The target is a DUF2690 domain-containing protein from Streptomyces.

Target sequence: MLKDVPSCGDYPEIGGTLAGAENNTSCGDGTEPNSTGAWTAKSTTVFGRTVELRYNSTTQCAWGRIVGGAPGDEIWVDRSADGGETWSPMLGFTTITSGNDAYTTQWNDAGLVMRACGTNGPGGAIECTGWF

Starting nanobody, numbered sequentially along the chain: QVQLVESGGGLVRTGGSLRLSCAASGSTDKYLLMKWYRQAPGLQREWIATILTKDRIHYASSVEGRFTGSRENEETVYLYLNNLEPEDTAVYYCEVLDIIKLKSYWGQGTQVTVSS

Folding the sequences together gives this model.
Amino acid sequence: MLKDVPSCGDYPEIGGTLAGAENNTSCGDGTEPNSTGAWTAKSTTVFGRTVELRYNSTTQCAWGRIVGGAPGDEIWVDRSADGGETWSPMLGFTTITSGNDAYTTQWNDAGLVMRACGTNGPGGAIECTGWF
Amino acid sequence: QVQLVESGGGLVRTGGSLRLSCAASGSTDKYLLMKWYRQAPGLQREWIATILTKDRIHYASSVEGRFTGSRENEETVYLYLNNLEPEDTAVYYCEVLDIIKLKSYWGQGTQVTVSS
């Protein structure tokens, strides 16, 4: 199963099976999002929460954002090198511990596709955006 | 197809401690996100903790410092309840999110009763 190995192609010790991705060094995986000029590439809802895949065209980083939520709700992103057939799951996983929103760290999306996924705590629902 | 078995509830005195456990079975995926909730009579379910890995656990502020989660393995988590007060009396539930299949499963709950 390739779901959890090559999906971290910008993480050298895991392996080199990441197909065809551009080496975009302007976006550091797992770092604080650069939101200047960012826009929402994909969105969905989960029981009134808005789940967004945020994207910065300059850095080619993406990250997840959840708004209108509650403590216990989660947001993360998945990343794929093969159009969503297999993916690295749960990148940047974040829980709303207080308040109504949260966002993930940013991840390199150059030459790849990503989606954001979020949850509705007590409702047990999970929804993911489309791939971008 | 995932089954959850919760255990460890019971009657304890104020200031006492309990260890709850939740074991998930019937899944071949190792990407199971395990969460604890509680529900006191007449109230909504309250999120308590989310156990991602053995070292990464998120807690609701209401239980900060008193409750500790842990993960034994991919399918089994614990919740240590310390310094219990009567207000902690509730049915405690485990939820499992299978983040690959995008499915959620609930246990039947375990009763915790804290007497004064």

All structures and binding effects here are predicted by computation, not measured.

## Trial 1: position 58

Once His58Asn is introduced in CDR2, the predicted interaction strengthens greatly. Asparagine keeps histidine's hydrogen bond and packing with target Thr95 but gives up target Phe93, which binder Thr50 picks up. Binder Tyr31 moves from target Pro89 to Pro12 and Glu13, while framework Tyr37 and Trp106 lose contacts at target Gly121 and Pro122. The smaller side chain may let the binder settle differently. This variant becomes the incumbent.

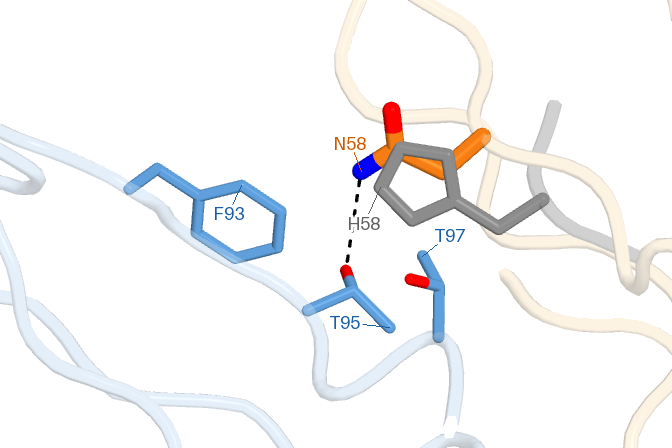
His58Asn beside target Phe93, Thr95 and Thr97, with the old side chain gray, the new one orange and the target blue. Dashes in these pictures mark polar contacts in a single prediction; the text goes by what most predictions agree on, which may be fewer bonds.

## Trial 2: position 53

Relative to the incumbent, Thr53Trp in CDR2 makes a poorer predicted binder. Threonine packs against target Asp10, whereas tryptophan lies against target Tyr11 and Met90. Binder Leu52 loses its own contact with that tyrosine, so the large ring may simply displace useful packing.

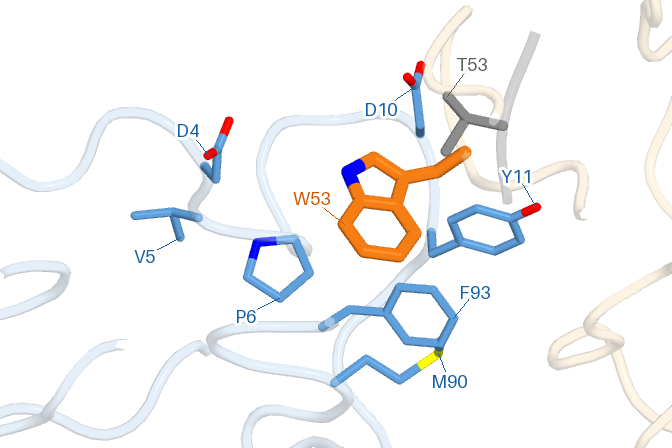
Thr53Trp near target Asp10, Tyr11 and Met90.

## Trial 3: positions 53 and 97

Under Thr53Ala and Leu97Trp, predicted affinity falls sharply, and no reliable binding mode emerges. Alanine shortens the side chain touching target Asp10. In CDR3, tryptophan may be too bulky for leucine's place against target Thr119 and Ile126. Either could be responsible.

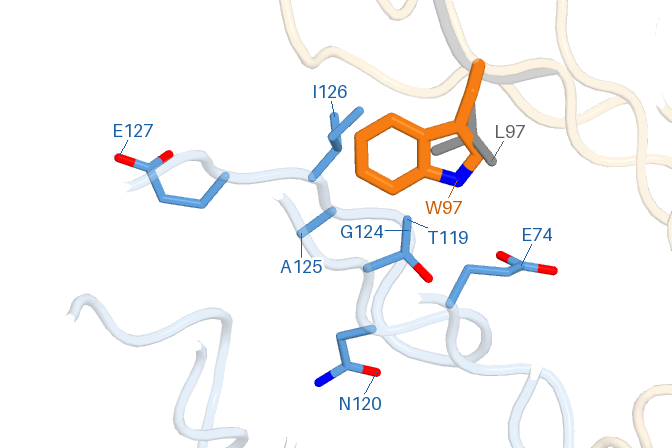
Leu97Trp on the incumbent's pose, near target Thr119 and Ile126.

## Trial 4: positions 50, 56 and 103

Thr50Tyr, Arg56Ile and Lys103Met are expected to weaken binding greatly, leaving the complex uncertain. In the incumbent's CDR2, Thr50 hydrogen-bonds to target Glu74 and touches Phe93, and Arg56 bonds to the backbone of target Val5. Tyrosine probably overfills the first site, and isoleucine's side chain cannot hydrogen-bond. In CDR3, Lys103 only grazes target Ile126.

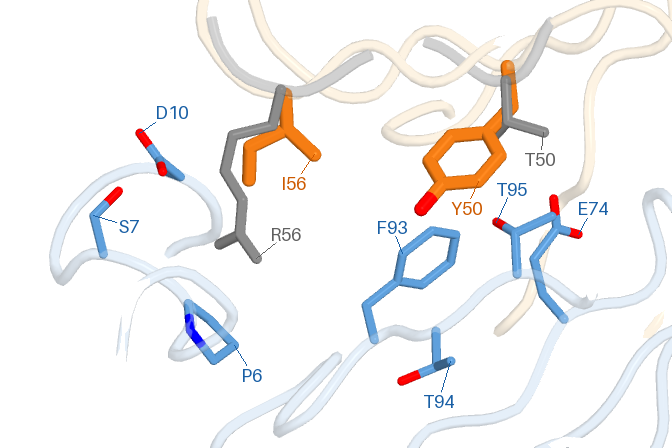
Thr50Tyr and Arg56Ile on the incumbent's pose, near target Pro6, Glu74 and Phe93.

## Trial 5: positions 31, 33 and 102

The Tyr31Arg, Leu33Gln and Leu102Pro variant is predicted to bind far worse, with no dependable placement. In CDR1, Tyr31 packs against target Tyr11, Pro12 and Ile14, and Leu33 against target Met90 and Phe93. In CDR3, Leu102 covers target Ile126 and Cys128. Charged, polar and backbone-constraining replacements plausibly spoil these largely nonpolar contacts.

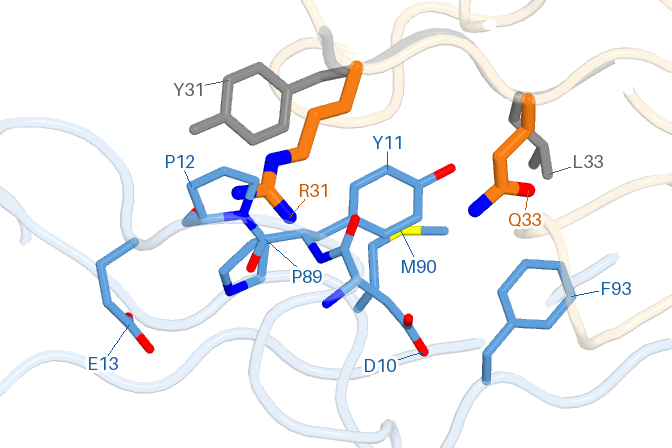
Tyr31Arg and Leu33Gln on the incumbent's pose, near target Tyr11, Pro12, Met90 and Phe93.

## Trial 6: positions 35 and 97

Placed in the incumbent, Lys35Phe and Leu97His shift predicted binding strongly for the worse, and the binder finds no convincing position. Lys35 in CDR1 forms a salt bridge with target Glu74 and a hydrogen bond to the Gly72 backbone; phenylalanine can supply neither. Histidine also brings polarity to leucine's site beside target Thr119 and Ile126.

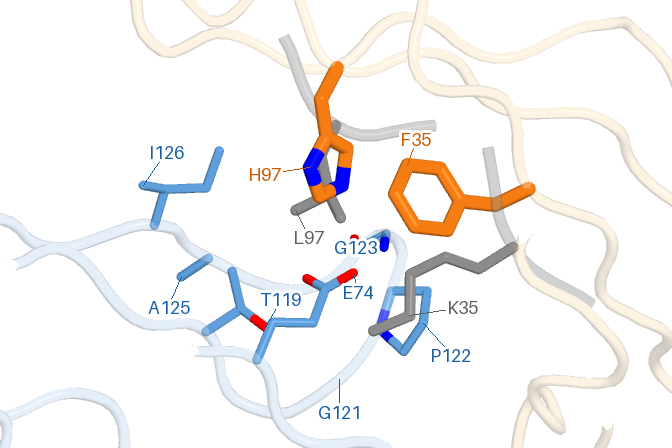
Lys35Phe and Leu97His near target Glu74, Thr119 and Ile126.

## Trial 7: position 31

With Tyr31Glu alone, the modelled interaction weakens greatly. Tyrosine packs against target Tyr11, Pro12 and Ile14 and bonds to the Glu13 backbone, while glutamate holds no lasting contact. The binder shifts, and its Leu52 loses packing and a backbone hydrogen bond with target Tyr11. A carboxylate seems a poor substitute for a ring here.

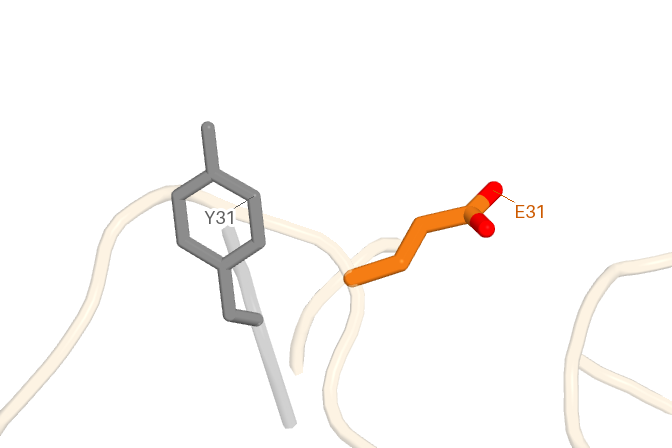
Tyr31Glu, with the earlier binder overlaid on the variant's pose.

## Trial 8: positions 31, 53 and 102

Tyr31Pro, Thr53Asp and Leu102Gly make a far poorer predicted binder than the incumbent, with no trustworthy pose. Proline removes the ring beside target Tyr11 and Pro12, aspartate may repel target Asp10, and glycine leaves no side chain for target Ile126 and Cys128. Their separate costs are unknown.

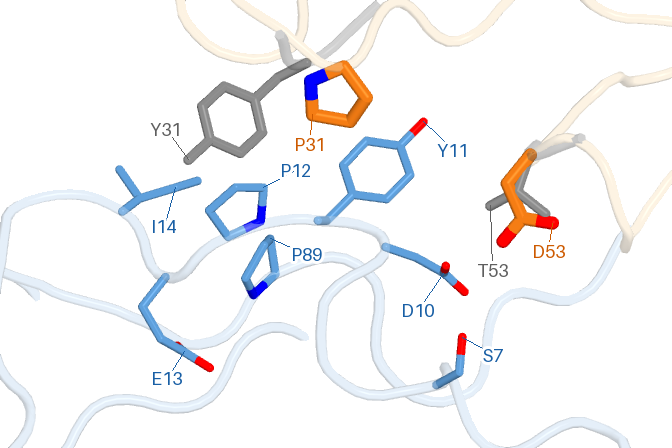
Tyr31Pro and Thr53Asp on the incumbent's pose, near target Asp10, Tyr11 and Pro12.

## Trial 9: positions 28, 31 and 58

Under Thr28Leu, Tyr31Phe and Asn58His, computed affinity drops steeply. Position 28 in CDR1 stays off the target. Phenylalanine keeps target Pro12 and Ile14 but loses Tyr11 and the Glu13 hydrogen bond. Histidine regains target Phe93 while keeping Thr95. Since this reverses trial 1, histidine is a likely contributor, though it is not isolated.

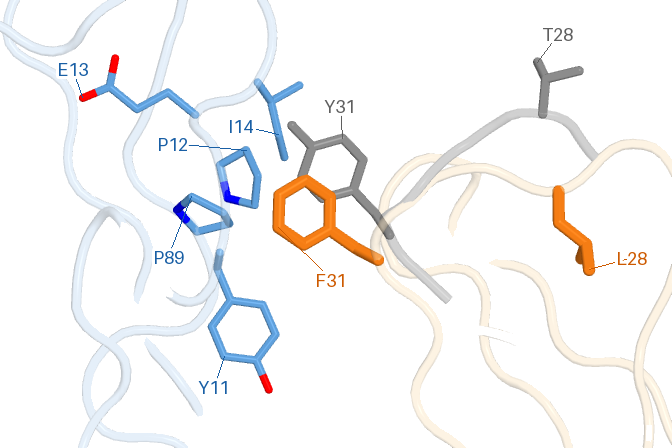
Tyr31Phe and Thr28Leu, with target Tyr11, Pro12, Glu13 and Ile14.

## Trial 10: positions 31 and 33

Tyr31Phe and Leu33Val are expected to strengthen binding. The ring keeps target Tyr11 but trades Pro12, Glu13 and Ile14 for Pro89 and Met90. Valine retains leucine's contacts with target Met90 and Phe93, and binder Ile99 and Ile100 both gain target Pro89, although binder Leu52 loses target Tyr11. Together, the smaller residues may let CDR1 and CDR3 close around this hydrophobic patch. Both mutations enter the incumbent.

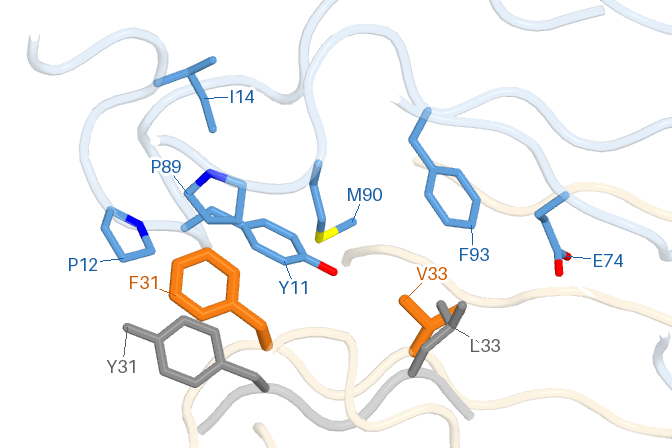
Tyr31Phe and Leu33Val near target Tyr11, Pro89, Met90 and Phe93.

## Trial 11: positions 31, 58 and 103

The Phe31Asp, Asn58Asp and Lys103Arg variant binds far worse in the prediction, and its pose shifts. Asp31 abandons target Tyr11, Pro89 and Met90, echoing glutamate in trial 7. Asp58 still bonds to target Thr95 but loses the incumbent's packing against Thr97. Arginine, like lysine, merely brushes target Ile126. The lost ring is the likeliest cause.

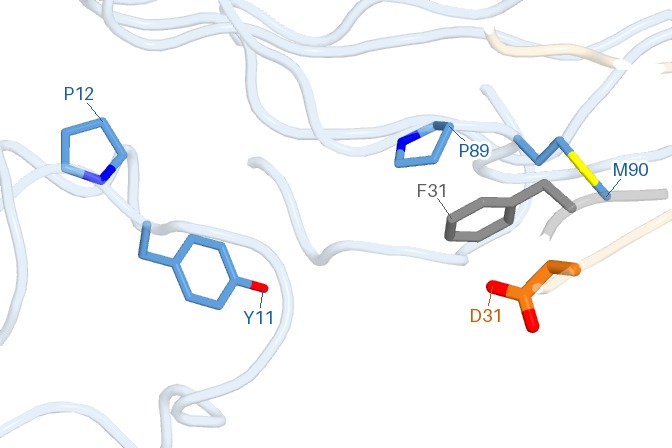
Phe31Asp with target Tyr11, Pro89 and Met90.

## Trial 12: position 99

Ile99Val in CDR3 leaves predicted binding about where it was. Valine keeps target Trp76 and Met90 but no longer reaches Pro89, while binder Ser104 gains a hydrogen bond to the backbone of target Gly124. Isoleucine's extra carbon appears dispensable, but the incumbent stays.

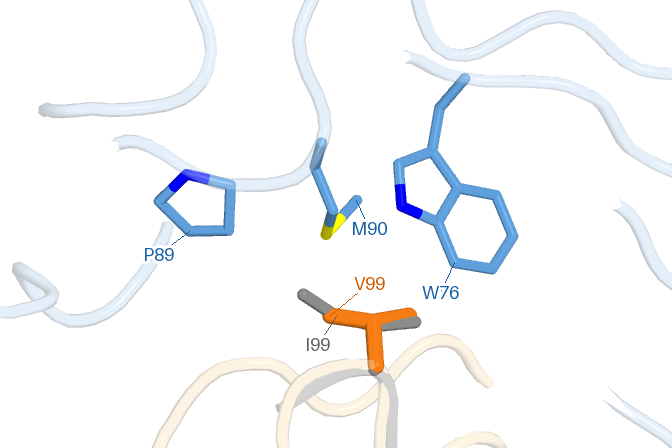
Ile99Val beside target Trp76, Pro89 and Met90.

## Trial 13: positions 58, 97 and 99

Once Asn58Leu, Leu97Ile and Ile99Leu are introduced, the predicted interaction weakens greatly and no credible complex forms. Leu58 cannot make asparagine's hydrogen bond to target Thr95. The CDR3 swaps keep their hydrophobicity but move the side-chain branches that meet target Ile126, Trp76, Pro89 and Met90, which could also disturb the fit.

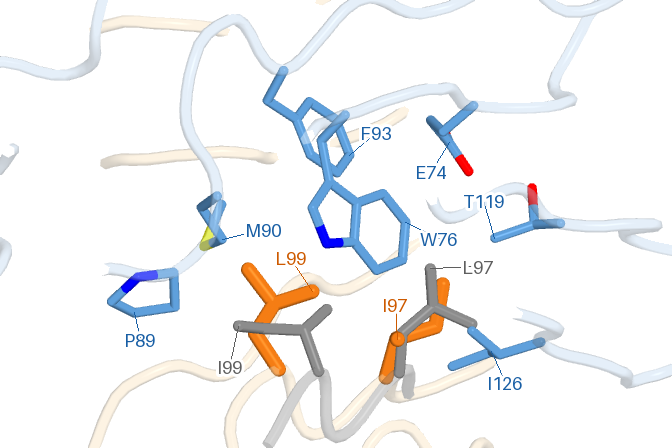
Ile99Leu and Leu97Ile on the incumbent's pose, near target Trp76, Met90 and Ile126.

## Trial 14: positions 31, 32 and 35

Relative to the incumbent, Phe31Trp, Leu32Ile and Lys35Thr give a far poorer predicted binder. Tryptophan keeps target Tyr11 and Pro89 but loses Met90; position 32 remains out of contact. Threonine hardly reaches target Glu74, forfeiting the salt bridge and the Gly72 hydrogen bond, and binder Thr50 also loses its bond to that glutamate. New contacts from binder Leu97 to target Trp76 and binder Ser104 to target Gly124 apparently cannot compensate.

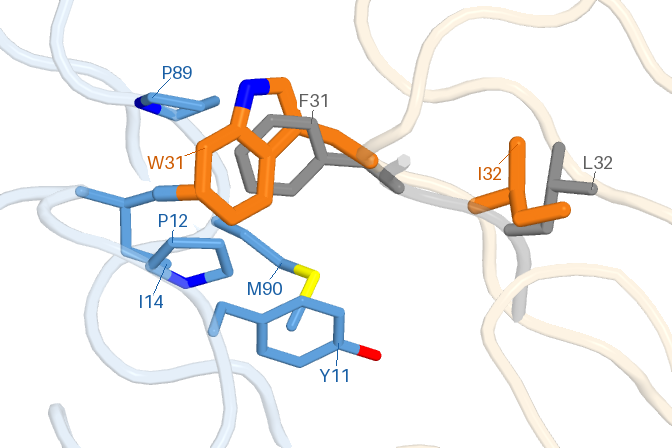
Phe31Trp and Leu32Ile, with target Tyr11, Pro89 and Met90.

## Trial 15: positions 29, 34 and 52

Under Asp29Ser, Met34Phe and Leu52Ile, predicted affinity goes up. The two CDR1 positions make no stable target contact before or after, and isoleucine in CDR2 packs against target Phe93 as leucine does. Binder Phe31 loses target Tyr11, and binder Ile99 loses target Pro89. The contacts do not explain the gain. All three mutations join the incumbent.

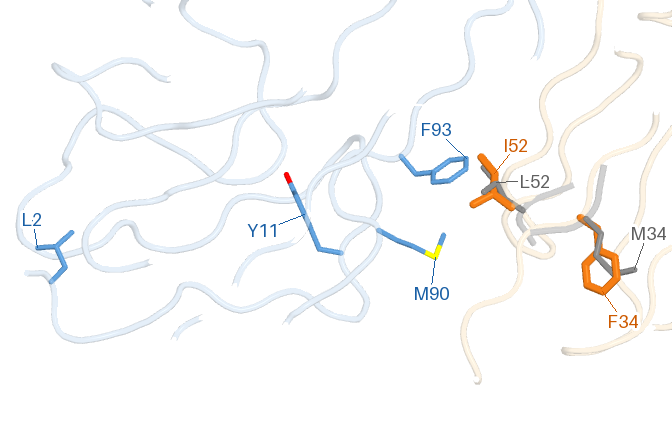
Leu52Ile and Met34Phe, with target Tyr11, Met90 and Phe93.

## Trial 16: positions 58, 97 and 99

Asn58Ser, Leu97Ile and Ile99Leu are expected to weaken binding greatly, and the binder adopts another pose. Serine loses target Thr95 and Thr97. Ile97 only skims target Ile126 and Met90, while Leu99 keeps target Trp76, swaps Met90 for Pro89 and bonds through its backbone to target Arg115. As in trial 13, the CDR3 pair cannot be separated from the loss of Asn58.

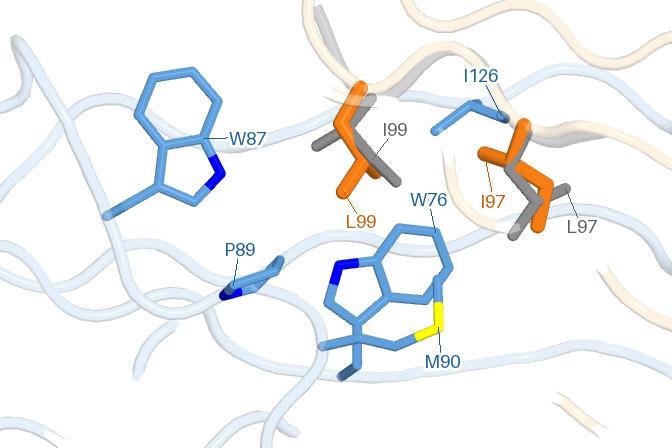
Ile99Leu and Leu97Ile near target Trp76, Pro89, Met90 and Ile126, with the earlier binder overlaid on the variant's pose.

## Trial 17: position 99

The Ile99Met variant is predicted to bind far worse. Methionine touches the same target residues, Trp76 and Met90, but the binder sits differently. Since valine is tolerated, this site may need a compact, β-branched side chain rather than hydrophobicity alone.

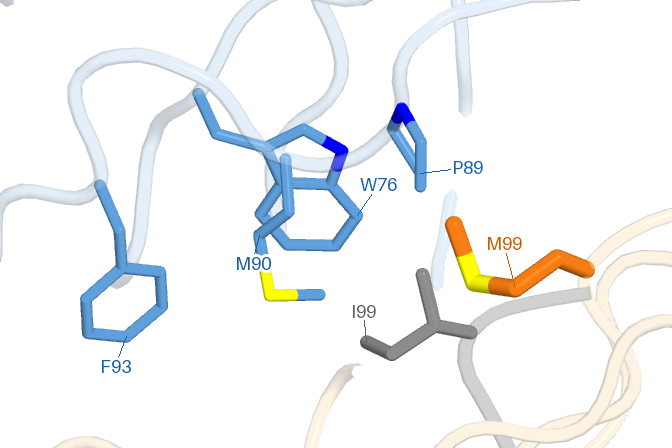
Ile99Met beside target Trp76 and Met90.

## The resulting design

The best design comes from trial 15 and carries Asp29Ser, Tyr31Phe, Leu33Val, Met34Phe, Leu52Ile and His58Asn. It is predicted to bind far better than the starting nanobody, with a confidently modelled interface.

Final sequence: QVQLVESGGGLVRTGGSLRLSCAASGSTSKFLVFKWYRQAPGLQREWIATIITKDRINYASSVEGRFTGSRENEETVYLYLNNLEPEDTAVYYCEVLDIIKLKSYWGQGTQVTVSS

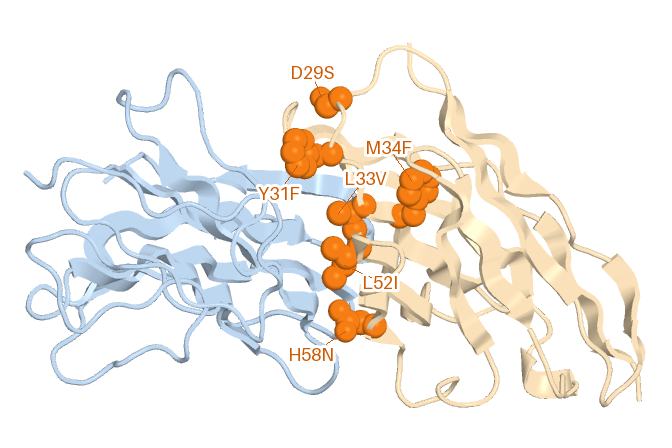
The final complex, with the target pale blue, the binder pale orange and the mutated side chains as orange spheres.

## What the target wants

The predictions favor moderately sized hydrophobic side chains over the target's Trp76, Pro89, Met90 and Phe93. The binder supplies phenylalanine at 31, valine at 33, isoleucine at 52 and 100, and isoleucine or valine at 99. Binder Leu97 and Leu102 cover target Ile126, with the latter also reaching Cys128, and framework Trp47 rests on target Pro71, Gly72, Thr95 and Thr97.

The favored polar contacts are binder Lys35 and Thr50 at target Glu74, and binder Asn58 at target Thr95. Asparagine's advantage over histidine, which makes the same hydrogen bond, suggests that fit matters too.

The predictions most clearly disfavor glutamate at binder position 31, tryptophan at 53, histidine at 58 and methionine at 99. Replacing binder Lys35, Thr50, Leu97 or Leu102 also looks risky, although each is changed only alongside other mutations.